# An antibody Fv against a ribonuclease J C-terminal domain

The target is a ribonuclease J C-terminal domain-containing protein from a marine sediment metagenome. The site is largely helical, with hydrophobic side chains set among charged ones.

Target sequence: MYVDGLSVGDIGGVVLRNRRMLSKDGMVVAIVAVNRQTGKLVGRPDIVTRGFVDTREFKDMIEESRDLLARTLDHSGVRAAEWSFINNRVRDVLDKFYYEQTKLRPMILPFMVKV

Starting Fv: VH: EVQLQQSGAELVKPGASVKLSCTASGFSLSDYFMHWVKQRPEQGLEWIGRIHALLGKTKYDPKFQGKATITADTSSNTAYLQLSSLTSEDTAVYYCARIDEHDYWGQGTTLTVSS VL: DIVLTQSQKFMSTSVGDRVSVTCKASQNVRNHLAWYQQKPGQSPKALIYSANKRYSGVPDRFTGSGSGTDFTLTISNVQSEDLAEYFCQQDLKAPFTFGGGTKLEIK

This is the structural model for those sequences.
């Protein structure tokens, strides 16, 4: 999936490069793509990390967190006017999920992209 | 108000199986790990395992591998603990708990395995 | 598995006293240690998380201390309602094991 000639993964990389500081336990960028017309989730959310965990070693956890976000947001009925809901929901869900499994609390940065 | 309501006491014969339930109210089970804990008189507390209710992902103490099966049904907001091939060592009180920044425990279910 | 040892199985004290319950971990658990109170016939109730932080509603006479492998729950100004068994639990690495418990009796 592409937005303005960039893949969703490319957007996450740009966000991480533009940050000037990381939290103690690193950062996680969560990118949620929604349809401009319906507000519904498009595809699976993407996860990009820096300074958190070795994603090769924790690949299953990262993939599970993508599934968790997709199910959580699809269950909730995502709408463009509800960005504060998406922001808070994504932060809460991922923070609990990652802490239980890693005992780390990375900074969670949700982004919504309209496609 | 948050509550965890567990199923009633069970009296079962050796070799049988039993399925204990834990129904949450005041919160959605979908967002949390649910833990199961065994307590025998004189033996203290033993952590059995946990489940992420929405994903269905479990983790067990190796001592309970093959003995315990933890499941959850998000539509009924209920977690389950199934114990197989029951012996007298399974006679205990079993608790479900949501353990995070807040501490919520069920009231416990007494299981007696007796011929 | 991380083994938690509570060396005293029984302790006896009087109302108004100060008592300390100890817990020793077989491995470094940093500050990932919790304390629970269980009164007769009741479910466990959490007192302390992260070694030294009280759960909401827990009286401030309950104080947790320690880090790494050696932890202490201190009860100052003991009250008659503090008659209970006290357990430590580590929550750093599964399986999230408990200590064997310390029964506090009030004279």
């Amino acid at each position: 999936m592409y937005v303005d000639g960039l893949s969703v993964g490319d957007i996450g990389g740009v966000v991480l490069r533009n940050r000037r500081m990381l939290s103690k336990d690193g950062m996680v960028v969560a990118i949620v793509a929604v349809n401009r017309q319906t507000g519904k989730l498009v595809g699976r959310p993407d996860i990009v990390t820096r300074g958190f965990v070795d994603t090769r070693e924790f690949k299953d956890m990262i993939e599970e967190s993508r599934d968790l976000l997709a199910r959580t947001l699809d269950h909730s009925g995502v709408r463009a006017a509800e960005w504060s809901f998406i922001n808070n929901r994504v932060r809460d869900v991922l923070d609990k999920f990652y802490y239980e499994q890693t005992k780390l609390r990375p900074m969670i940065l949700p982004f919504m992209v309209k496609v | 108000e948050v509550q965890l309501q567990q199923s009633g006491a069970e009296l079962v014969k050796p070799g049988a199986s039993v399925k204990l339930s834990c129904t949450a109210s005041g919160f959605s089970l979908s967002d949390y790990f649910m833990h199961w804990v065994k307590q025998r008189p004189e033996q203290g507390l033993e952590w059995i395992g946990r489940i992420h209710a929405l994903l269905g992902k479990t983790k067990y103490d190796p001592k309970f591998q093959g003995k315990a099966t933890i499941t959850a049904d998000t539509s009924s907001n209920t977690a389950y603990l199934q114990l197989s091939s029951l012996t007298s060592e399974d006679t205990a009180v079993y608790y479900c708990a949501r353990i995070d920044e807040h501490d919520y425990w069920g009231q416990g279910t007494t299981l007696t395995v007796s011929s | 598995d991380i083994v938690l040892t509570q060396s005293q199985k029984f302790m006896s004290t009087s109302v108004g006293d100060r008592v300390s319950v100890t817990c020793k971990a077989s491995q470094n658990v940093r500050n990932h240690l919790a304390w629970y109170q269980q009164k007769p016939g009741q479910s466990p109730k959490a007192l302390i998380y992260s070694a030294n932080k009280r759960y909401s509603g827990v009286p401030d006479r309950f104080t947790g201390s320690g880090s790494g492998t050696d932890f202490t729950l201190t009860i100052s100004n003991v009250q008659s309602e503090d008659l209970a068994e006290y357990f430590c639990q580590q929550d750093l690495k599964a399986p999230f094991t408990f200590g064997g418990g310390t029964k506090l009796e009030i004279k």

Initially, heavy-chain loops cover target L68 and F97 and form salt bridges with target E64, R89 and E100, while the light chain meets target K103. Numbering is sequential along each chain. All structures and binding outcomes here come from computation, not experiment.

## 1. Heavy-chain H to F at position 52

Heavy-chain H52, in CDR-H2, rests against target L68 and F97. Phenylalanine is predicted to impair binding severely and is dropped. No reliable pose emerges, but the result suggests that this position needs more than a hydrophobic ring.

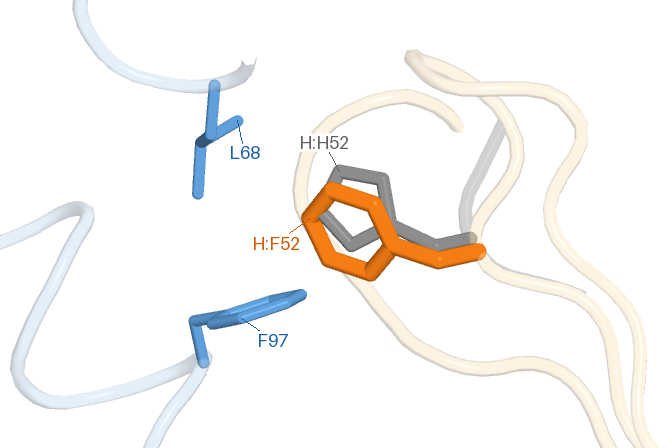
Heavy-chain H to F at position 52 beside L68 and F97, with the old side chain gray, the new one orange and target residues blue. Throughout, dashed lines are the polar contacts of just the one model drawn; a bond that most other predictions lack is treated as absent in the text.

## 2. Heavy-chain R to G at position 50

Heavy-chain R50 forms a salt bridge with target E100 and hydrogen-bonds to its backbone. The glycine variant is expected to be a far weaker binder, so arginine stays. The complex cannot be placed confidently, plausibly because E100 loses its charged partner.

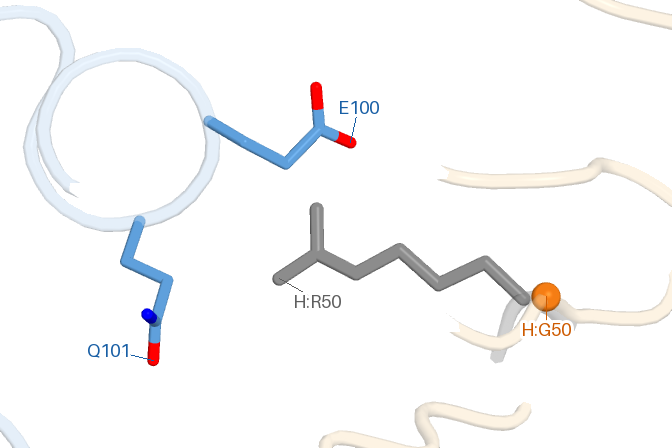
Heavy-chain R to G at position 50, overlaid on the earlier pose, with target E100 and Q101.

## 3. Heavy-chain L to Q at position 55

Heavy-chain L55 lies against target D67, L68 and F97. Glutamine is predicted to destabilize the complex greatly and is discarded. Its contacts are uncertain, but a polar amide probably suits this partly hydrophobic patch poorly.

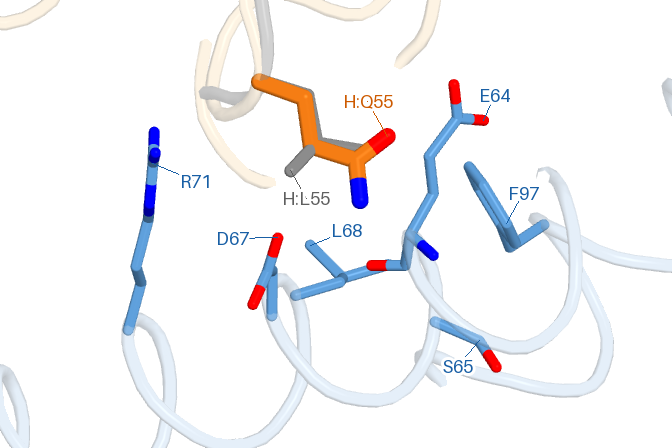
Heavy-chain L to Q at position 55, overlaid on the earlier pose, near target D67, L68 and F97.

## 4. Heavy-chain R to D at position 50

This mutation reverses the charge paired with target E100. It is predicted to impair binding sharply and is not kept. No dependable pose results; a short acidic side chain would forfeit the salt bridge and might repel the glutamate.

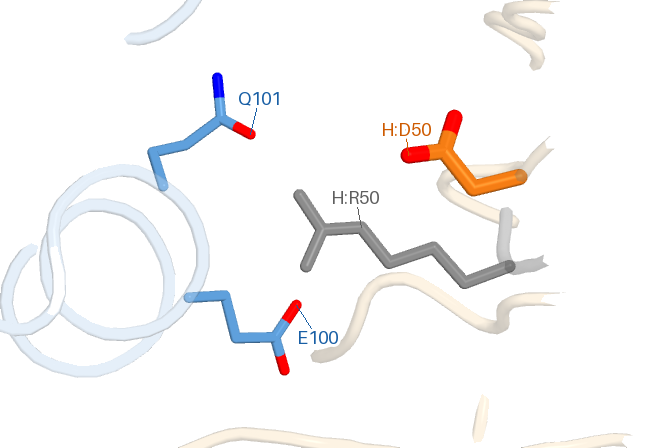
Heavy-chain R to D at position 50, with target E100 and Q101.

## 5. Heavy-chain Y to G at position 32, F to N at 33 and L to I at 55

Heavy-chain Y32 hydrogen-bonds to target K96, heavy-chain F33 touches target F97, E100 and Q101, and heavy-chain L55 meets target D67, L68 and F97. The combination is expected to be a much weaker binder and is set aside. Its pose is unresolved. Losing two aromatic rings may matter, but no mutation can be blamed individually.

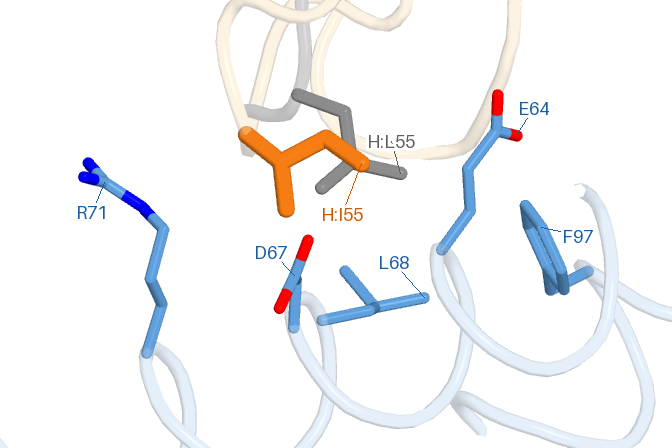
Heavy-chain L to I at position 55, near target D67, L68 and F97.

## 6. Heavy-chain L to H at position 55

Histidine replaces the leucine lying against target L68 and F97. The mutation is predicted to destabilize the complex markedly, and leucine remains. With no trustworthy pose, one can only infer that a flat, polar ring substitutes poorly for a branched hydrocarbon.

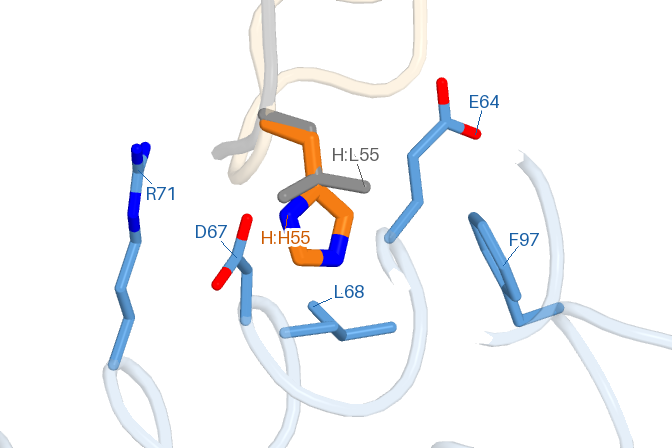
Heavy-chain L to H at position 55, overlaid on the earlier pose, near target L68 and F97.

## 7. Heavy-chain L to E at position 55

The same leucine also touches the acidic target D67. Glutamate is predicted to impair binding heavily and is rejected. Its placement is uncertain, though repulsion from target E64 and D67 could compound the loss of hydrophobic contact.

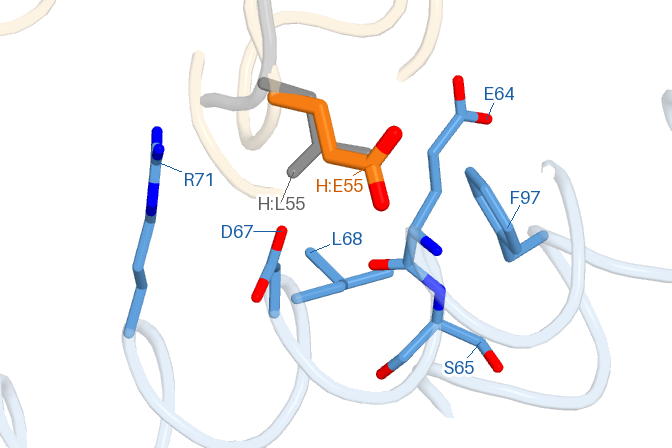
Heavy-chain L to E at position 55, overlaid on the earlier pose, near target E64, D67 and L68.

## 8. Heavy-chain L to W at position 55

Tryptophan puts a larger hydrophobic group where leucine meets target L68 and F97. This variant is expected to be a far weaker binder, leaving the working design unchanged. It has no convincing pose. Taken together, the substitutions suggest that size and shape matter here alongside hydrophobicity.

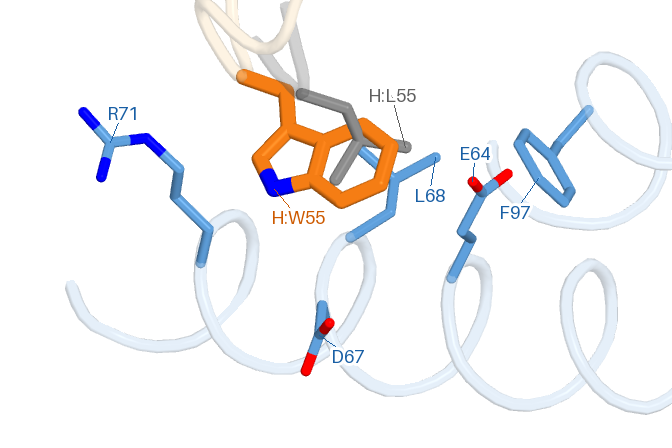
Heavy-chain L to W at position 55, near target L68, R71 and F97.

## 9. Heavy-chain L to M at position 29

Heavy-chain L29, in CDR-H1, makes no consistent contact with the target. Methionine is predicted to improve binding and enters the working design. It has no regular target partner either, so contacts do not explain the gain; an effect on loop shape is possible.

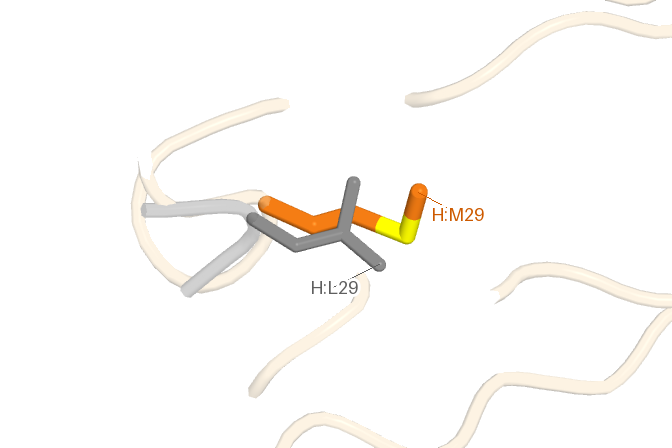
Heavy-chain L to M at position 29, with no target residue near enough to draw.

## 10. Heavy-chain S to T at position 28, D to F at 31 and H to Y at 52

Heavy-chain S28 has no lasting target contact, heavy-chain D31 forms a salt bridge with target R89, and heavy-chain H52 touches target L68 and F97. The combination is predicted to stabilize the complex, and all three mutations are carried forward.

Heavy-chain F31 now covers target L68, T72 and V93, the tyrosine keeps histidine's partners, and the threonine remains unengaged. Target K96 loses its hydrogen bond to heavy-chain Y32 but gains contact with heavy-chain D100 and a salt bridge with heavy-chain E101. Heavy-chain L55 trades target L68 for E64. Added nonpolar packing may outweigh the lost interactions, although this trial isolates no single mutation.

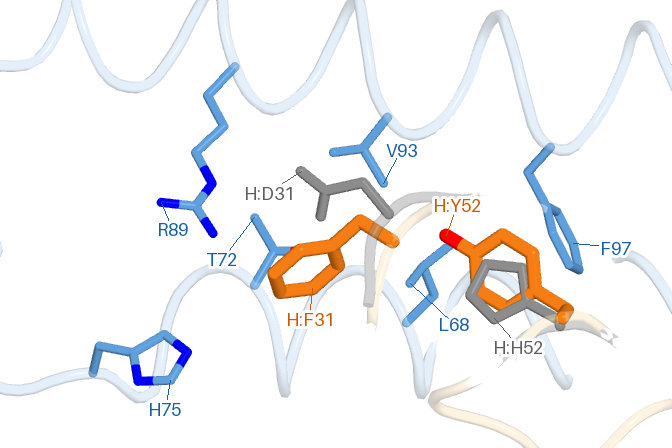
Heavy-chain D to F at position 31 and H to Y at 52, with target L68, T72, V93 and F97.

## 11. Heavy-chain F to R at position 31, Y to F at 32 and R to W at 50

Heavy-chain F31 covers target L68, T72 and V93, while heavy-chain Y32 and R50 engage target K96 and E100, respectively. Together the mutations are predicted to impair binding severely, and none is retained. The pose is unreliable; both charge on a nonpolar patch and a lost salt bridge could contribute.

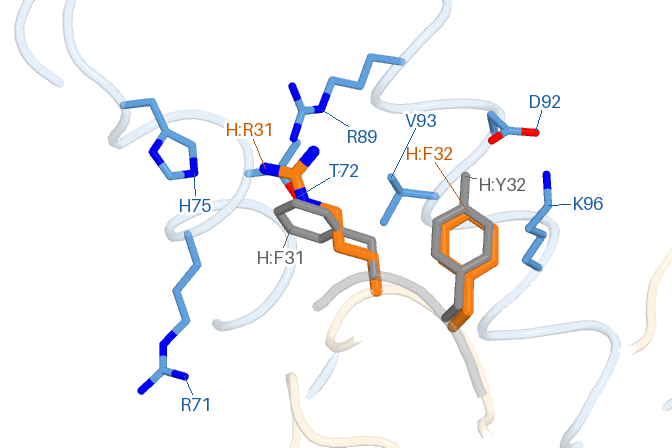
Heavy-chain F to R at position 31 and Y to F at 32, overlaid on the earlier pose, near target T72, R89, V93 and K96.

## 12. Heavy-chain F to W at position 33, R to I at 50 and D to G at 100

Heavy-chain F33 contacts target F97, E100 and Q101, heavy-chain R50 pairs with target E100, and heavy-chain D100 touches target K96. This set is predicted to destabilize the complex greatly and is dropped. No clear pose emerges. Losing the arginine could suffice, as trials 2 and 4 suggest, so the other mutations cannot be judged.

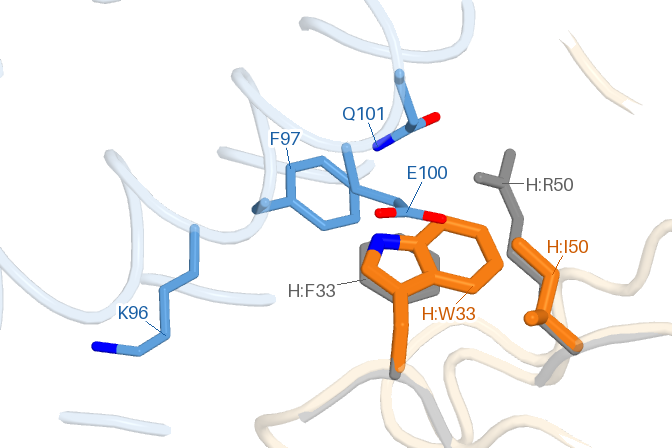
Heavy-chain F to W at position 33 and R to I at 50, overlaid on the earlier pose, with target F97, E100 and Q101.

## 13. Heavy-chain F to G at position 31

Glycine removes the ring covering target L68, T72 and V93. The variant is expected to be a much weaker binder, so phenylalanine stays. Its geometry is uncertain, but lost packing and a looser loop are likely causes.

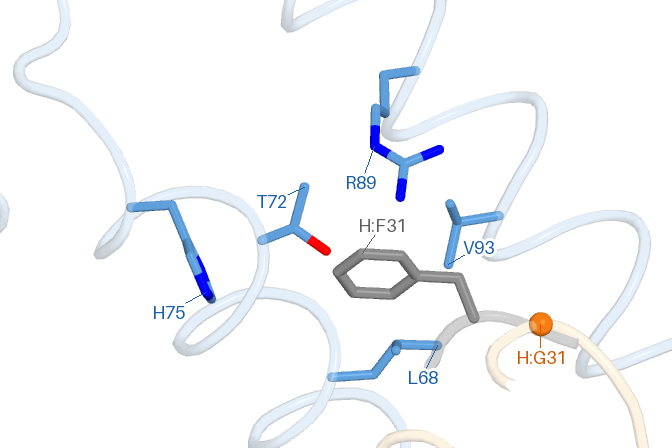
Heavy-chain F to G at position 31, with target L68, T72 and V93.

## 14. Light-chain F to Y at position 96

Light-chain F96, in CDR-L3, only grazes target E100 and K103. Tyrosine is predicted to improve binding and joins the working design. It lies against both residues and hydrogen-bonds to each. The added hydroxyl probably accounts for the gain, even though heavy-chain R50 loses its hydrogen bond to the target E100 backbone.

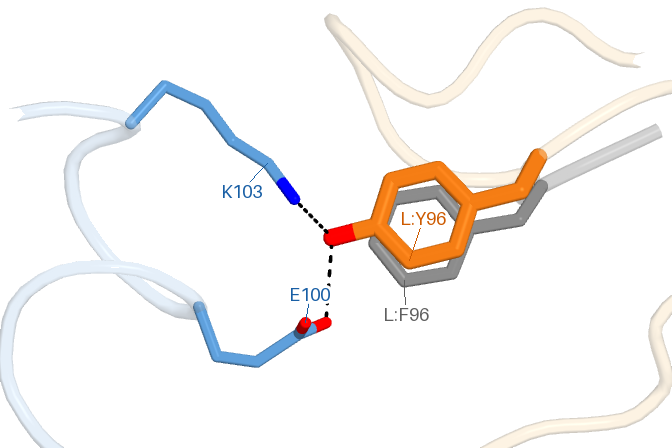
Light-chain F to Y at position 96, with target E100 and K103.

## 15. Heavy-chain L to I at position 54

Heavy-chain L54 leans on target R71. Its isomer is predicted to impair binding sharply and is not adopted. Isoleucine keeps that contact, reaches target L68 and hydrogen-bonds through its backbone to target R71, so the contacts leave the loss unexplained. Branching nearer the backbone may strain the loop.

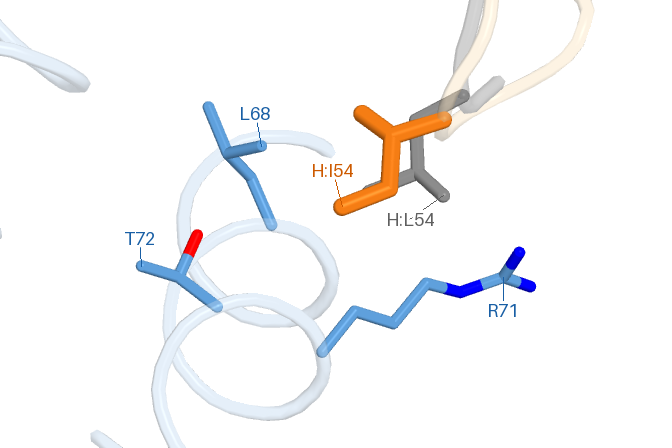
Heavy-chain L to I at position 54, with target L68, R71 and T72.

## 16. Heavy-chain Y to L at position 52

Heavy-chain Y52 sits against target L68 and F97. Leucine is predicted to destabilize the complex substantially, and tyrosine is retained.

Leucine touches the same pair, but its neighbors shift. Target Q101 loses contact with heavy-chain F33 and its hydrogen bond to heavy-chain K57, while heavy-chain L55 exchanges target F97 for L68. A new hydrogen bond from heavy-chain Y32 to target D92 apparently cannot compensate. The ring at position 52 may organize the surrounding interface.

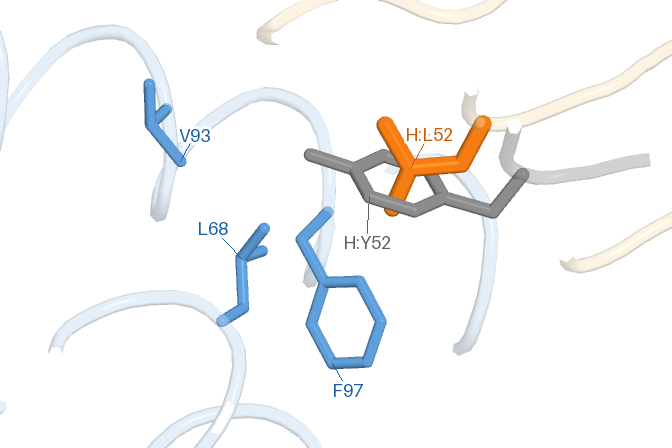
Heavy-chain Y to L at position 52, with target L68, V93 and F97.

## 17. Light-chain R to N at position 30

Light-chain R30, in CDR-L1, has no persistent target partner. Asparagine is predicted to leave binding essentially unchanged and is not carried forward. It also lacks a partner, which probably explains the indifference.

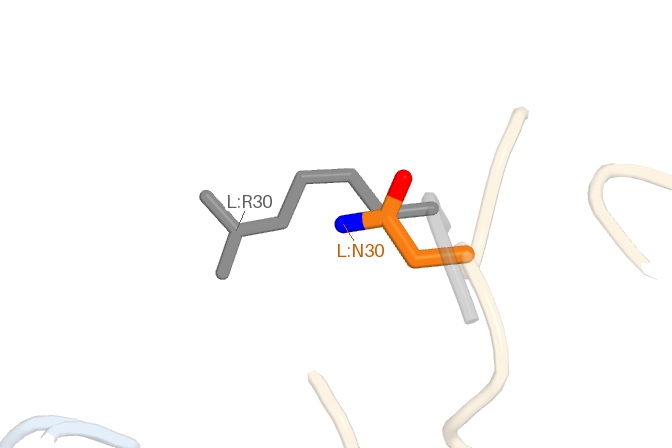
Light-chain R to N at position 30, with no target residue near enough to draw.

## 18. Heavy-chain F to I at position 31

In the working design, heavy-chain F31 now spans target L68, T72, H75, R89 and V93. The isoleucine variant is expected to be a far weaker binder and is discarded. It misses target H75 and merely brushes the others, while light-chain H32 loses its packing against target K103. A smaller aliphatic group seems unable to cover this broad patch.

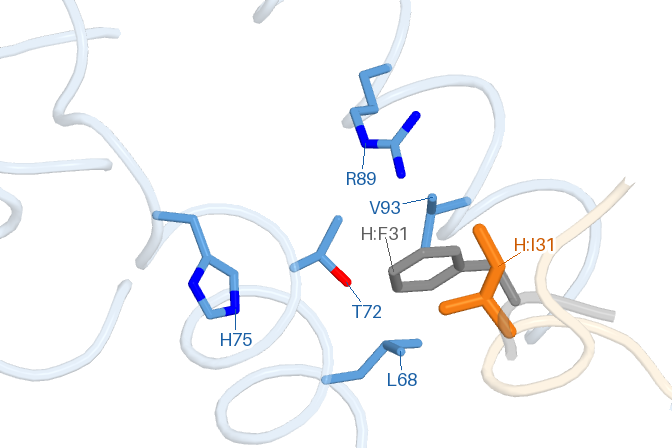
Heavy-chain F to I at position 31, with target L68, T72, H75, R89 and V93.

## The final design and what the target wants

The best design comes from trial 14 and is expected to be a far stronger binder than the start. It carries heavy-chain T28, M29, F31 and Y52, with light-chain Y96.

Final Fv: VH: EVQLQQSGAELVKPGASVKLSCTASGFTMSFYFMHWVKQRPEQGLEWIGRIYALLGKTKYDPKFQGKATITADTSSNTAYLQLSSLTSEDTAVYYCARIDEHDYWGQGTTLTVSS VL: DIVLTQSQKFMSTSVGDRVSVTCKASQNVRNHLAWYQQKPGQSPKALIYSANKRYSGVPDRFTGSGSGTDFTLTISNVQSEDLAEYFCQQDLKAPYTFGGGTKLEIK

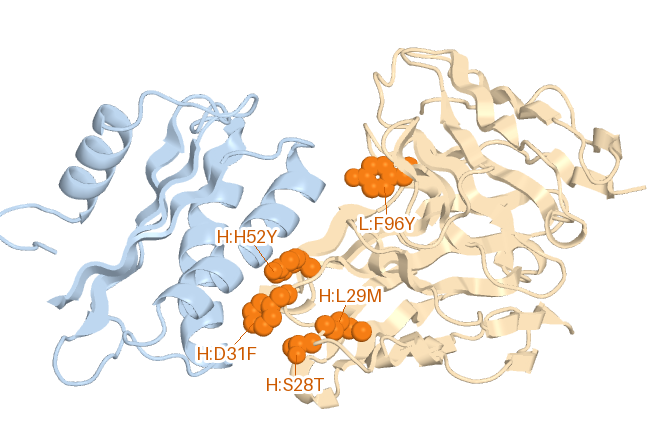
The final complex, with the target pale blue, the binder pale orange and side chains that differ from the start as orange spheres.

The predictions favor aromatic cover over target L68, V93 and F97, supplied by phenylalanine at heavy-chain position 31 and tyrosine at 52, with leucines alongside at 54 and 55. Heavy-chain Y32 and F33 extend this surface, though neither is tested alone. At the charged edge, they favor heavy-chain R50 opposite target E100 and a hydrogen-bonding tyrosine at light-chain position 96, reaching target E100 and K103. Heavy-chain M29 appears to help indirectly.

In the heavy chain, the predictions disfavor shrinking position 31, removing the arginine at 50, and placing polar, charged or bulky groups at 55. They also disfavor phenylalanine or leucine at 52 and isoleucine at 54, which suggests that this site rewards a particular fit more than hydrophobicity alone.